The target was a DUF1127 domain-containing protein from Starkeya novella, or possibly a single domain of it. Its binding site combined a largely hydrophobic helical surface with a short, more polar loop.

Target sequence: MHTPTTIPPLTPRPAPAAERATERRRVDRENATRLARTYDERLQVMAKDVEHILARQDSVTPDDLATLGWTSAEIVEMSPEALNIVRARATRHAH

Starting nanobody: QVQLQESGGGLVQPGGSLRLSCAASGTSFELFELGWYRQAPGKERELVASIFFTGTTDYAESVEGRFTISRDNVKNTLYLQMNSLKPEDTAMYYCRDLVSGSWGQGTQVTVSS

The two are predicted to dock like this:
């Protein structure tokens, strides 16, 4: 059994005075997503994120994924294959 | 909505060179992957070259060594430098956003003696 928790968006550094309670809420939920997934399952999550973005806008950028919480390393390393998954799905539906 | 517009096509002799441009407009920004396709009369559209946002490129075997794809993310422009052109390169050339599947309108390249 695995939890379907998403990776949080990348956020700027918190304001200096604010140690937001955000901190705590944390990361507990985010960690469940990271712990639960194989590499192949994470590729499917990224491909799904790309599809969701395309459902509401005409294009997708690396920054869109960063806003959803994917790290730069994940985007660089995983996005080529994740995008191939998205394209393969679109090709089958277009025919 | 991203809009793609090609330019730079024309008539050229075998062995000549052309540079195609594709301007991305609208809410222009750093797209994941852009590419050039071509379609010769009576043939299916084929991928010629692609470039990822990191700068990584890929080429069709028939053009490798002769064509160079590049992008300028400041100008939001995709380029295709075509050298050593052959009659078999004659086609309508299209710019594409490979993630969304959006196409440009095309620019004609004709290589003729």
């Amino acid at each position: 059994m695995h939890t379907p928790t998403t990776i949080p968006p990348l956020t700027p550094r918190p304001a200096p005075a604010a140690e937001r309670a955000t901190e705590r809420r944390r990361v507990d939920r985010e960690n469940a997503t990271r712990l639960a997934r194989t590499y192949d399952e994470r590729l499917q999550v990224m491909a799904k994120d790309v599809e969701h973005i395309l459902a509401r806008q005409d294009s997708v950028t690396p920054d869109d994924l960063a806003t959803l919480g994917w790290t730069s390393a994940e985007i660089v390393e995983m996005s080529p294959e994740a995008l191939n998954i998205v394209r393969a799905r679109a090709t089958r539906h277009a025919h | 909505q991203v809009q793609l517009q090609e330019s730079g096509g024309g008539l050229v002799q075998p062995g000549g060179s052309l540079r195609l441009s594709c301007a991305a407009s609208g809410t222009s920004f750093e797209l994941f992957e852009l590419g050039w396709y071509r379609q010769a009369p009576g043939k299916e559209r084929e991928l010629v070259a692609s470039i990822f946002f990191t700068g990584t490129t890929d080429y069709a075997e028939s053009v490798e060594g002769r064509f160079t794809i590049s992008r300028d993310n400041v100008k939001n422009t995709l380029y295709l430098q075509m050298n050593s052109l052959k009659p078999e390169d004659t086609a309508m050339y299209y710019c594409r956003d490979l993630v969304s599947g959006s196409w440009g309108q095309g620019t004609q390249v004709t290589v003729s003696s």

The structures and binding effects described here are model predictions, and experiments might show otherwise. Residues are numbered sequentially along each chain, not by an antibody scheme. Each variant was made from the best nanobody so far, called the parent, and compared with it.

The first variant had tyrosine in place of Phe29 and isoleucine in place of Leu31, both in CDR1. Phe29 had no stable partner, and Leu31 only grazed target Ser59 and Val60. Owing to these replacements, the complex was predicted to weaken. The variant could not be placed reliably on the target, and the sparse original contacts did not explain the loss.

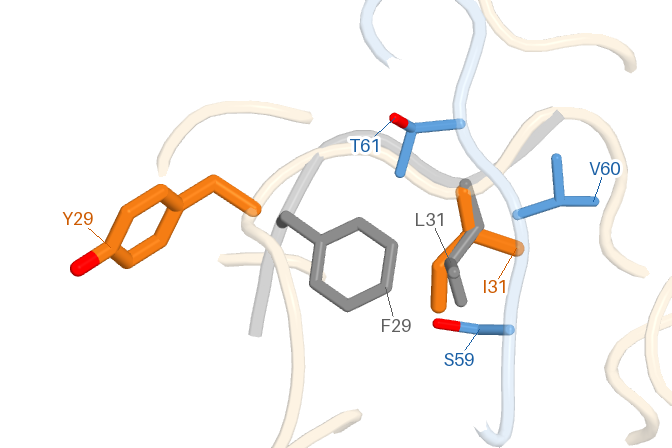
Tyrosine in place of Phe29 and isoleucine in place of Leu31 are overlaid on the parent, with old side chains gray, new ones orange, and target Ser59, Val60 and Thr61 blue. The close-ups each come from a single predicted structure, whose polar contacts are dashed; a bond that most other predictions lack is treated as absent in the text.

Asparagine in place of Phe29 came next, with valine in place of Phe53, whose ring extended from CDR2 onto target Pro62, Ile75 and Val76. Next to the parent, this variant was predicted to bind far worse, and its position was uncertain. Valine may have been too short to cover that patch, though the two effects could not be separated.

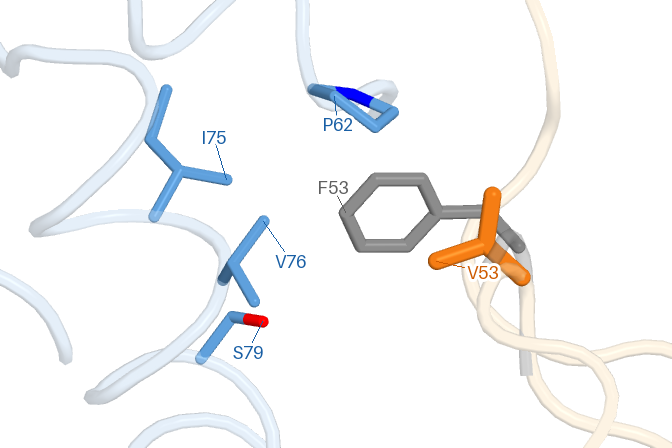
Valine in place of Phe53 is shown beside target Pro62, Ile75, Val76 and Ser79.

Another variant combined leucine in place of Phe29, proline in place of Phe32, phenylalanine in place of Leu98 and tyrosine in place of Ser100. Phe32, in CDR1, nestled among target Val60, Thr61, Pro62, Leu65, Ile75, Ser79 and Leu83. In CDR3, Leu98 brushed target Arg87, and Ser100 brushed target Leu54 and Asp58. The computed effect on binding was strongly unfavorable. No dependable structure emerged, but proline was a plausible cause, since it removes the ring and constrains the backbone.

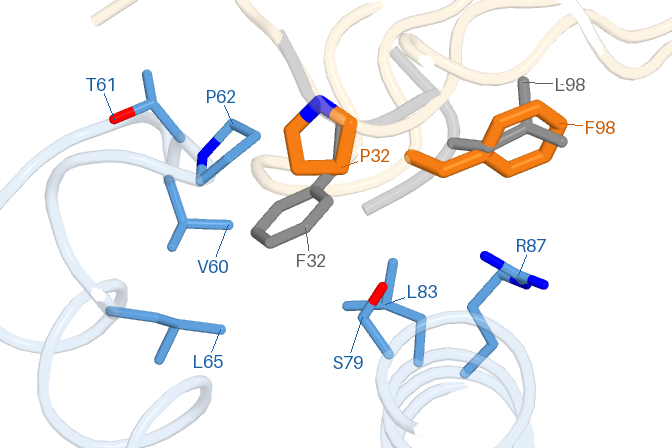
Proline in place of Phe32 and phenylalanine in place of Leu98 are overlaid near target Val60, Pro62, Leu83 and Arg87.

Isoleucine in place of Phe29 was paired with aspartate in place of Glu33, the CDR1 residue that formed a salt bridge with target Arg87. The pair was predicted to be sharply affinity-reducing and left the interface unresolved. Aspartate keeps the charge but is one carbon shorter, so it may have reached the arginine poorly.

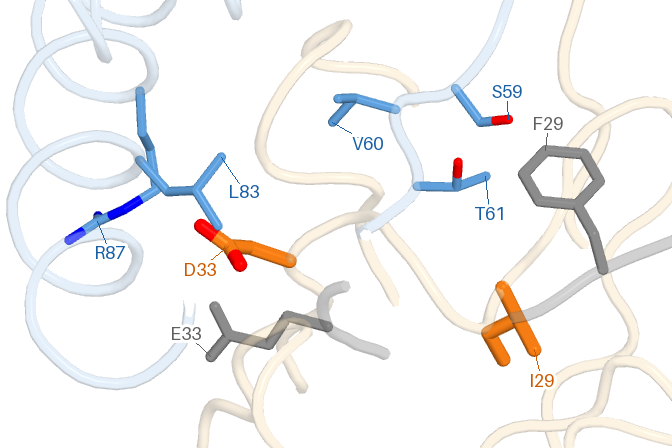
Aspartate in place of Glu33 and isoleucine in place of Phe29 appear with target Val60, Thr61, Leu83 and Arg87.

Aspartate in place of Glu33 recurred with tyrosine in place of Phe32, threonine in place of Val99 and phenylalanine in place of Ser102. In CDR3, Val99 rested on target Val60 and Leu83, while Ser102 skimmed target Asp58. Judged against the parent, the modelled hold was far looser, with no clear binding arrangement. The new hydroxyls at positions 32 and 99 may have been costly to bury against nonpolar residues.

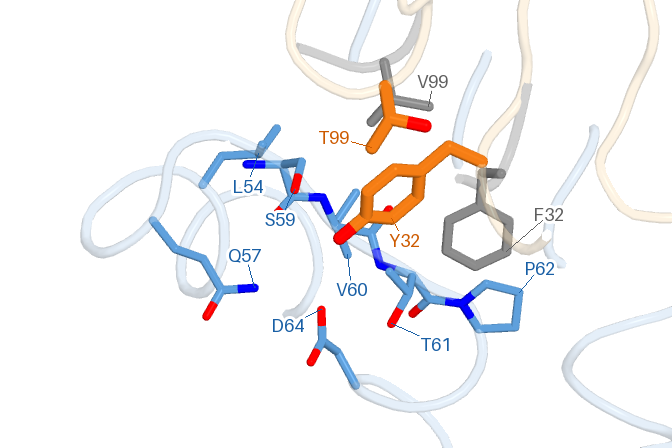
Tyrosine in place of Phe32 and threonine in place of Val99 are overlaid near target Leu54, Val60 and Pro62.

Glycine in place of Ser100 was tested alone, removing a side chain that lightly touched target Leu54 and Asp58. With this replacement the predicted affinity rose, and the variant became the parent. Gly100 kept the same faint contacts, while binder Phe29 gained packing against target Asp63 and binder Gln1 left target Asp58. Glycine's backbone freedom may have let the nanobody settle differently.

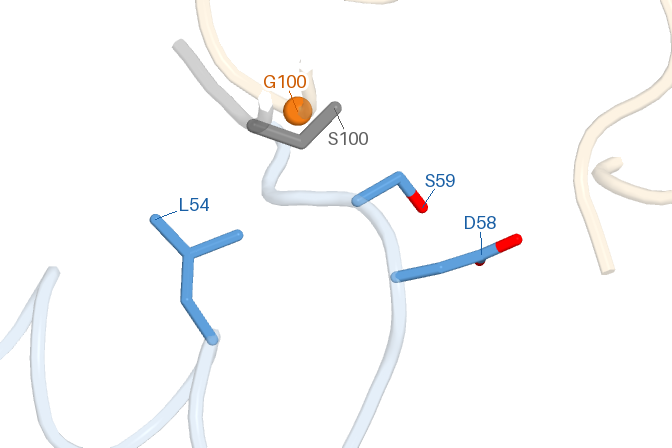
Glycine in place of Ser100 is shown with target Leu54, Asp58 and Ser59.

The Gly100 parent received threonine in place of Phe29, tyrosine in place of both Phe52 and Thr54, and leucine in place of Phe53. Phe29 now lay against target Thr61 and Asp63. Flanking Phe53 in CDR2, Phe52 covered target Ser79, Pro80 and Leu83, and Thr54 met target Val76. The modelled complex weakened greatly, and its contacts could not be assigned. Reshaping three adjacent residues probably disturbed the fit against the helical surface.

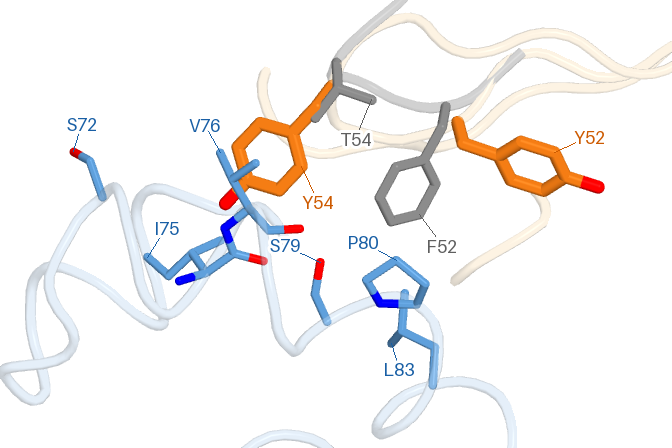
Tyrosines in place of Phe52 and Thr54 are overlaid near target Val76, Ser79, Pro80 and Leu83.

Tyrosine in place of Phe53, by itself, added a hydroxyl to the ring lying on target Pro62, Ile75 and Val76. This variant was expected to bind far worse than the parent and had no trustworthy placement. In this parent, the hydroxyl may have lacked a hydrogen-bond partner to repay its removal from water.

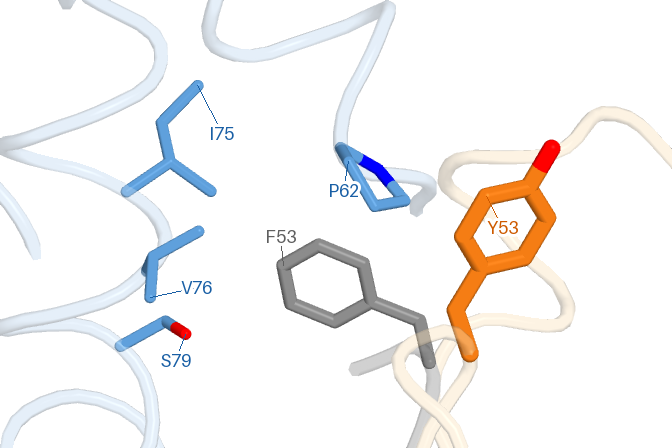
Tyrosine in place of Phe53 is overlaid near target Pro62, Ile75, Val76 and Ser79.

Phenylalanine in place of Glu30 was combined with methionine in place of Leu98. Glu30, in CDR1, made glancing contact with target Thr61 and Pro62, as Leu98 did with target Arg87. The predicted effect was highly unfavorable. The new interface was undefined, and such marginal original contacts offered no explanation.

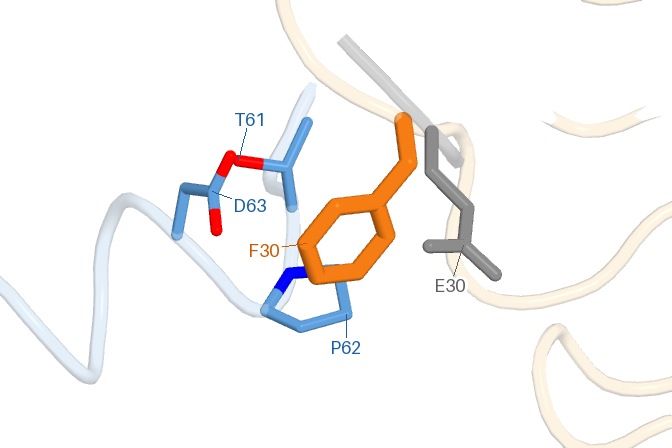
Phenylalanine in place of Glu30 is overlaid near target Thr61, Pro62 and Asp63.

The next variant carried leucine in place of both Phe29 and Phe53, serine in place of Phe52 and isoleucine in place of Val99. All four original residues lay against the target, together spanning its Val60 to Leu83. The combination was computed to reduce affinity severely and gave no reliable geometry. Lost aromatic surface in CDR2 was a likely contributor, perhaps with crowding at position 99.

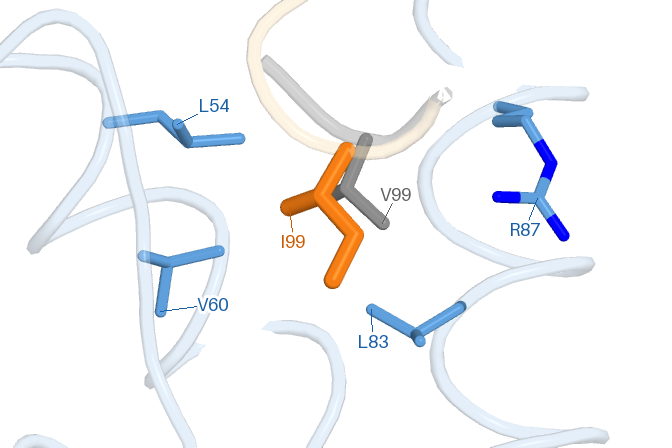
Isoleucine in place of Val99 is overlaid near target Leu54, Val60, Leu83 and Arg87.

Threonine in place of Leu31 accompanied phenylalanine in place of Thr54. Leu31 skirted target Ser59, Val60 and Thr61, and Thr54 leaned on target Val76. The predicted hold was much looser than the parent's, with no settled orientation. A ring may have been too bulky at position 54, consistent with the earlier tyrosine there, although neither was tested alone.

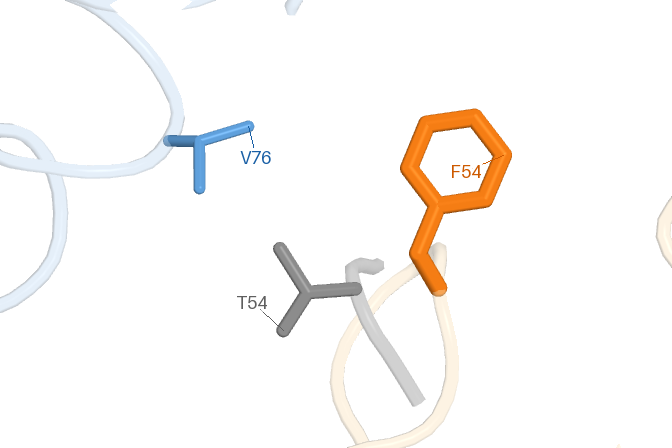
Phenylalanine in place of Thr54 is overlaid beside target Val76.

Leucine in place of Phe52 changed only the side chain covering target Ser79, Pro80 and Leu83. Predicted affinity fell steeply, and the new contacts were uncertain. Since leucine is also hydrophobic, this patch appeared to require the size or flat face of the ring.

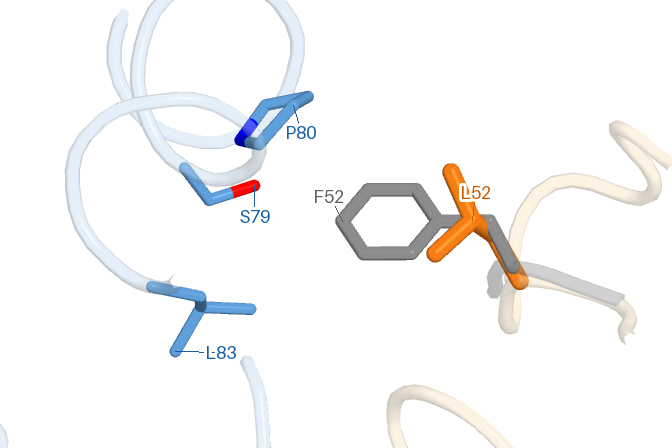
Leucine in place of Phe52 is overlaid near target Ser79, Pro80 and Leu83.

Tryptophan in place of Phe29 and glutamine in place of Leu31 altered, respectively, the packing against target Thr61 and Asp63 and the light contact along the target's loop. Owing to the pair, the computed complex weakened. Gln31 formed a hydrogen bond to target Ser59, but Trp29 made no lasting contact. The new bond apparently did not offset the lost packing.

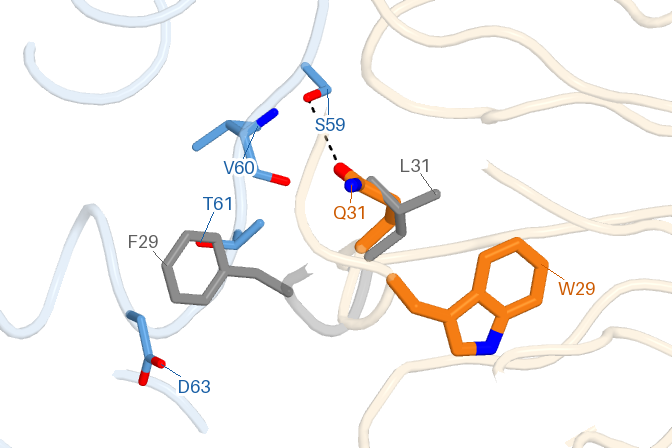
Glutamine in place of Leu31 and tryptophan in place of Phe29 appear with target Ser59, Val60, Thr61 and Asp63.

Asparagine in place of Phe32 put a small amide where the ring had met target Val60, Leu65, Ile75, Leu83 and their neighbours. The variant was predicted to bind far worse and could not be positioned with confidence. A polar group probably could neither fill nor suit this hydrophobic space.

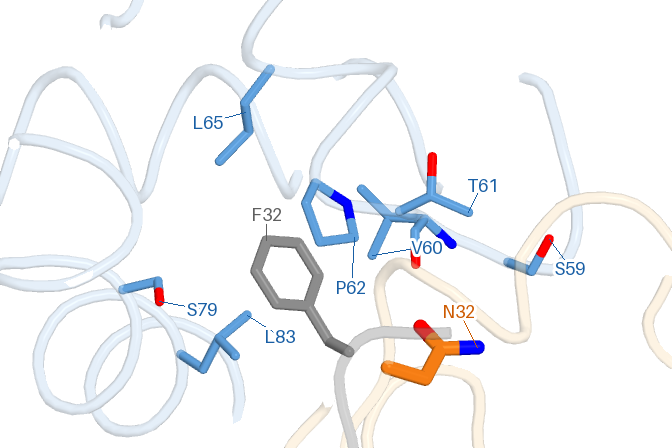
Asparagine in place of Phe32 is overlaid near target Val60, Pro62, Leu65 and Leu83.

Leucine in place of Phe32 came with aspartate in place of Glu33, isoleucine in place of Phe53 and arginine in place of Ser102. The originals supplied two rings against target Pro62 and Ile75, the salt bridge to target Arg87 and a slight touch on target Asp58. The modelled effect was very unfavorable, with the interface left in doubt. Several important contacts may have suffered at once.

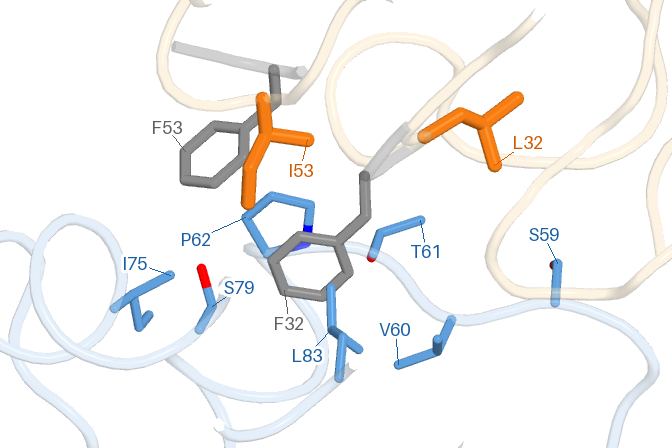
Leucine in place of Phe32 and isoleucine in place of Phe53 are overlaid near target Val60, Pro62, Ile75 and Leu83.

Leucine in place of Phe32 was then examined alone, where the ring bridged the target's loop and helices. It was predicted to be strongly affinity-reducing and yielded no reliable structure. Together with the asparagine result, this suggested that the position needed phenylalanine's shape as well as its hydrophobicity.

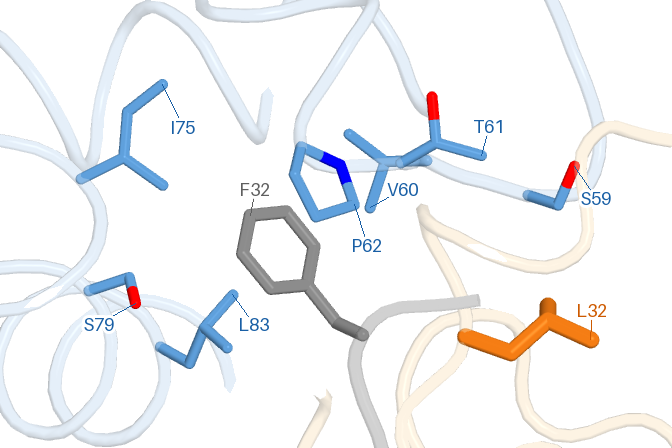
Leucine in place of Phe32 is overlaid near target Val60, Pro62, Ile75 and Leu83.

Phenylalanine in place of Glu30 and tyrosine in place of Phe53 were joined by lysine in place of Thr56 and leucine in place of Gly101. Glu30 grazed target Thr61 and Pro62, and Phe53 covered target Pro62, Ile75 and Val76. Neither Thr56 in CDR2 nor Gly101 in CDR3 had a steady partner. Judged against the parent, the predicted hold was firmer, and all four replacements were carried forward.

Phe30 packed against target Pro62, while Tyr53 lay on target Pro62 and Ile75 and hydrogen-bonded to the backbone of target Val76. Binder Gln1 returned to target Asp58, and new hydrogen bonds linked binder Asp97 to target Ser59 and the backbone of binder Leu98 to target Arg87. Tyr53 alone had fared very poorly, so its effect evidently depended on its companions. Lys56 and Leu101 made no persistent target contact but may have influenced loop shape, and no single replacement could be credited.

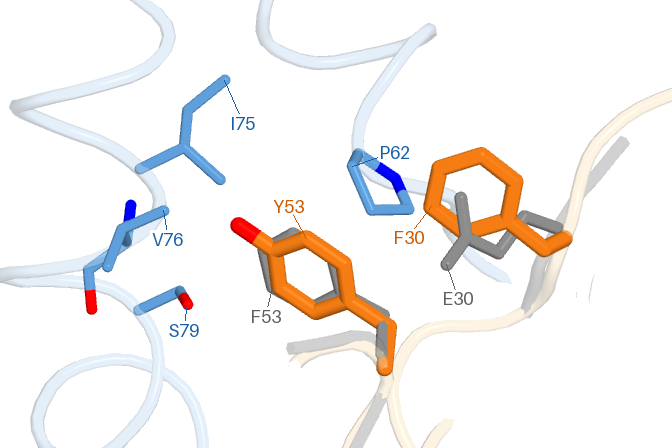
Tyrosine in place of Phe53 and phenylalanine in place of Glu30 appear with target Pro62, Ile75, Val76 and Ser79.

This parent received lysine in place of Phe29, which lay on target Thr61 and Asp63, and alanine in place of Phe30, which lay on target Pro62. With the pair, predicted affinity rose, and both were kept. Lys29 preserved the packing at its position, Ala30 only brushed target Thr61 and Pro62, and binder Gln1 again left target Asp58. Lysine's positive charge may have suited the nearby aspartate, although no salt bridge was seen and neither replacement was isolated.

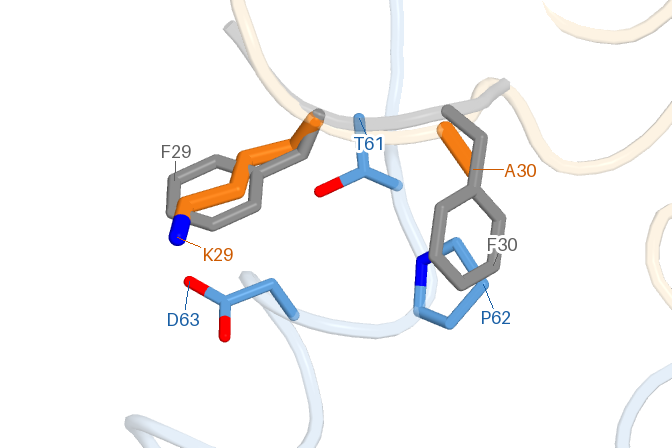
Lysine in place of Phe29 and alanine in place of Phe30 appear with target Thr61, Pro62 and Asp63.

This variant was the best overall, with a confidently modelled interface and far better predicted binding than the starting nanobody. It differed from the start by Lys29, Ala30, Tyr53, Lys56, Gly100 and Leu101.

Final sequence: QVQLQESGGGLVQPGGSLRLSCAASGTSKALFELGWYRQAPGKERELVASIFYTGKTDYAESVEGRFTISRDNVKNTLYLQMNSLKPEDTAMYYCRDLVGLSWGQGTQVTVSS

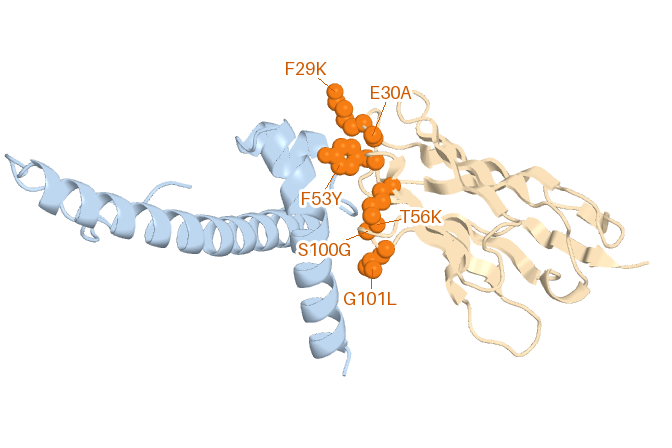
The whole final complex is shown with the target pale blue, the binder pale orange and the side chains that differ from the start as orange spheres.

For this target, the predictions favored an aromatic core: binder Phe32 between the loop and helices, Phe52 over target Pro80 and Leu83, and a ring at position 53 against target Pro62 and Ile75. Tyrosine served there only alongside other replacements, and its hydrogen bond was not evident in the final complex. The binder's compact Thr54 and Val99 completed the packing. Around this core, the models favored binder Glu33 and the Leu98 backbone facing target Arg87, binder Asp97 facing target Ser59, and framework Val2 packing against and hydrogen-bonding to target Asp58. They also favored glycine at position 100 and, together with Ala30, lysine at position 29 beside target Asp63. They argued most clearly against smaller, nonaromatic side chains at positions 32 and 52 and, from combined replacements only, against losing the ring at 53, shortening Glu33 or adding bulk at 54.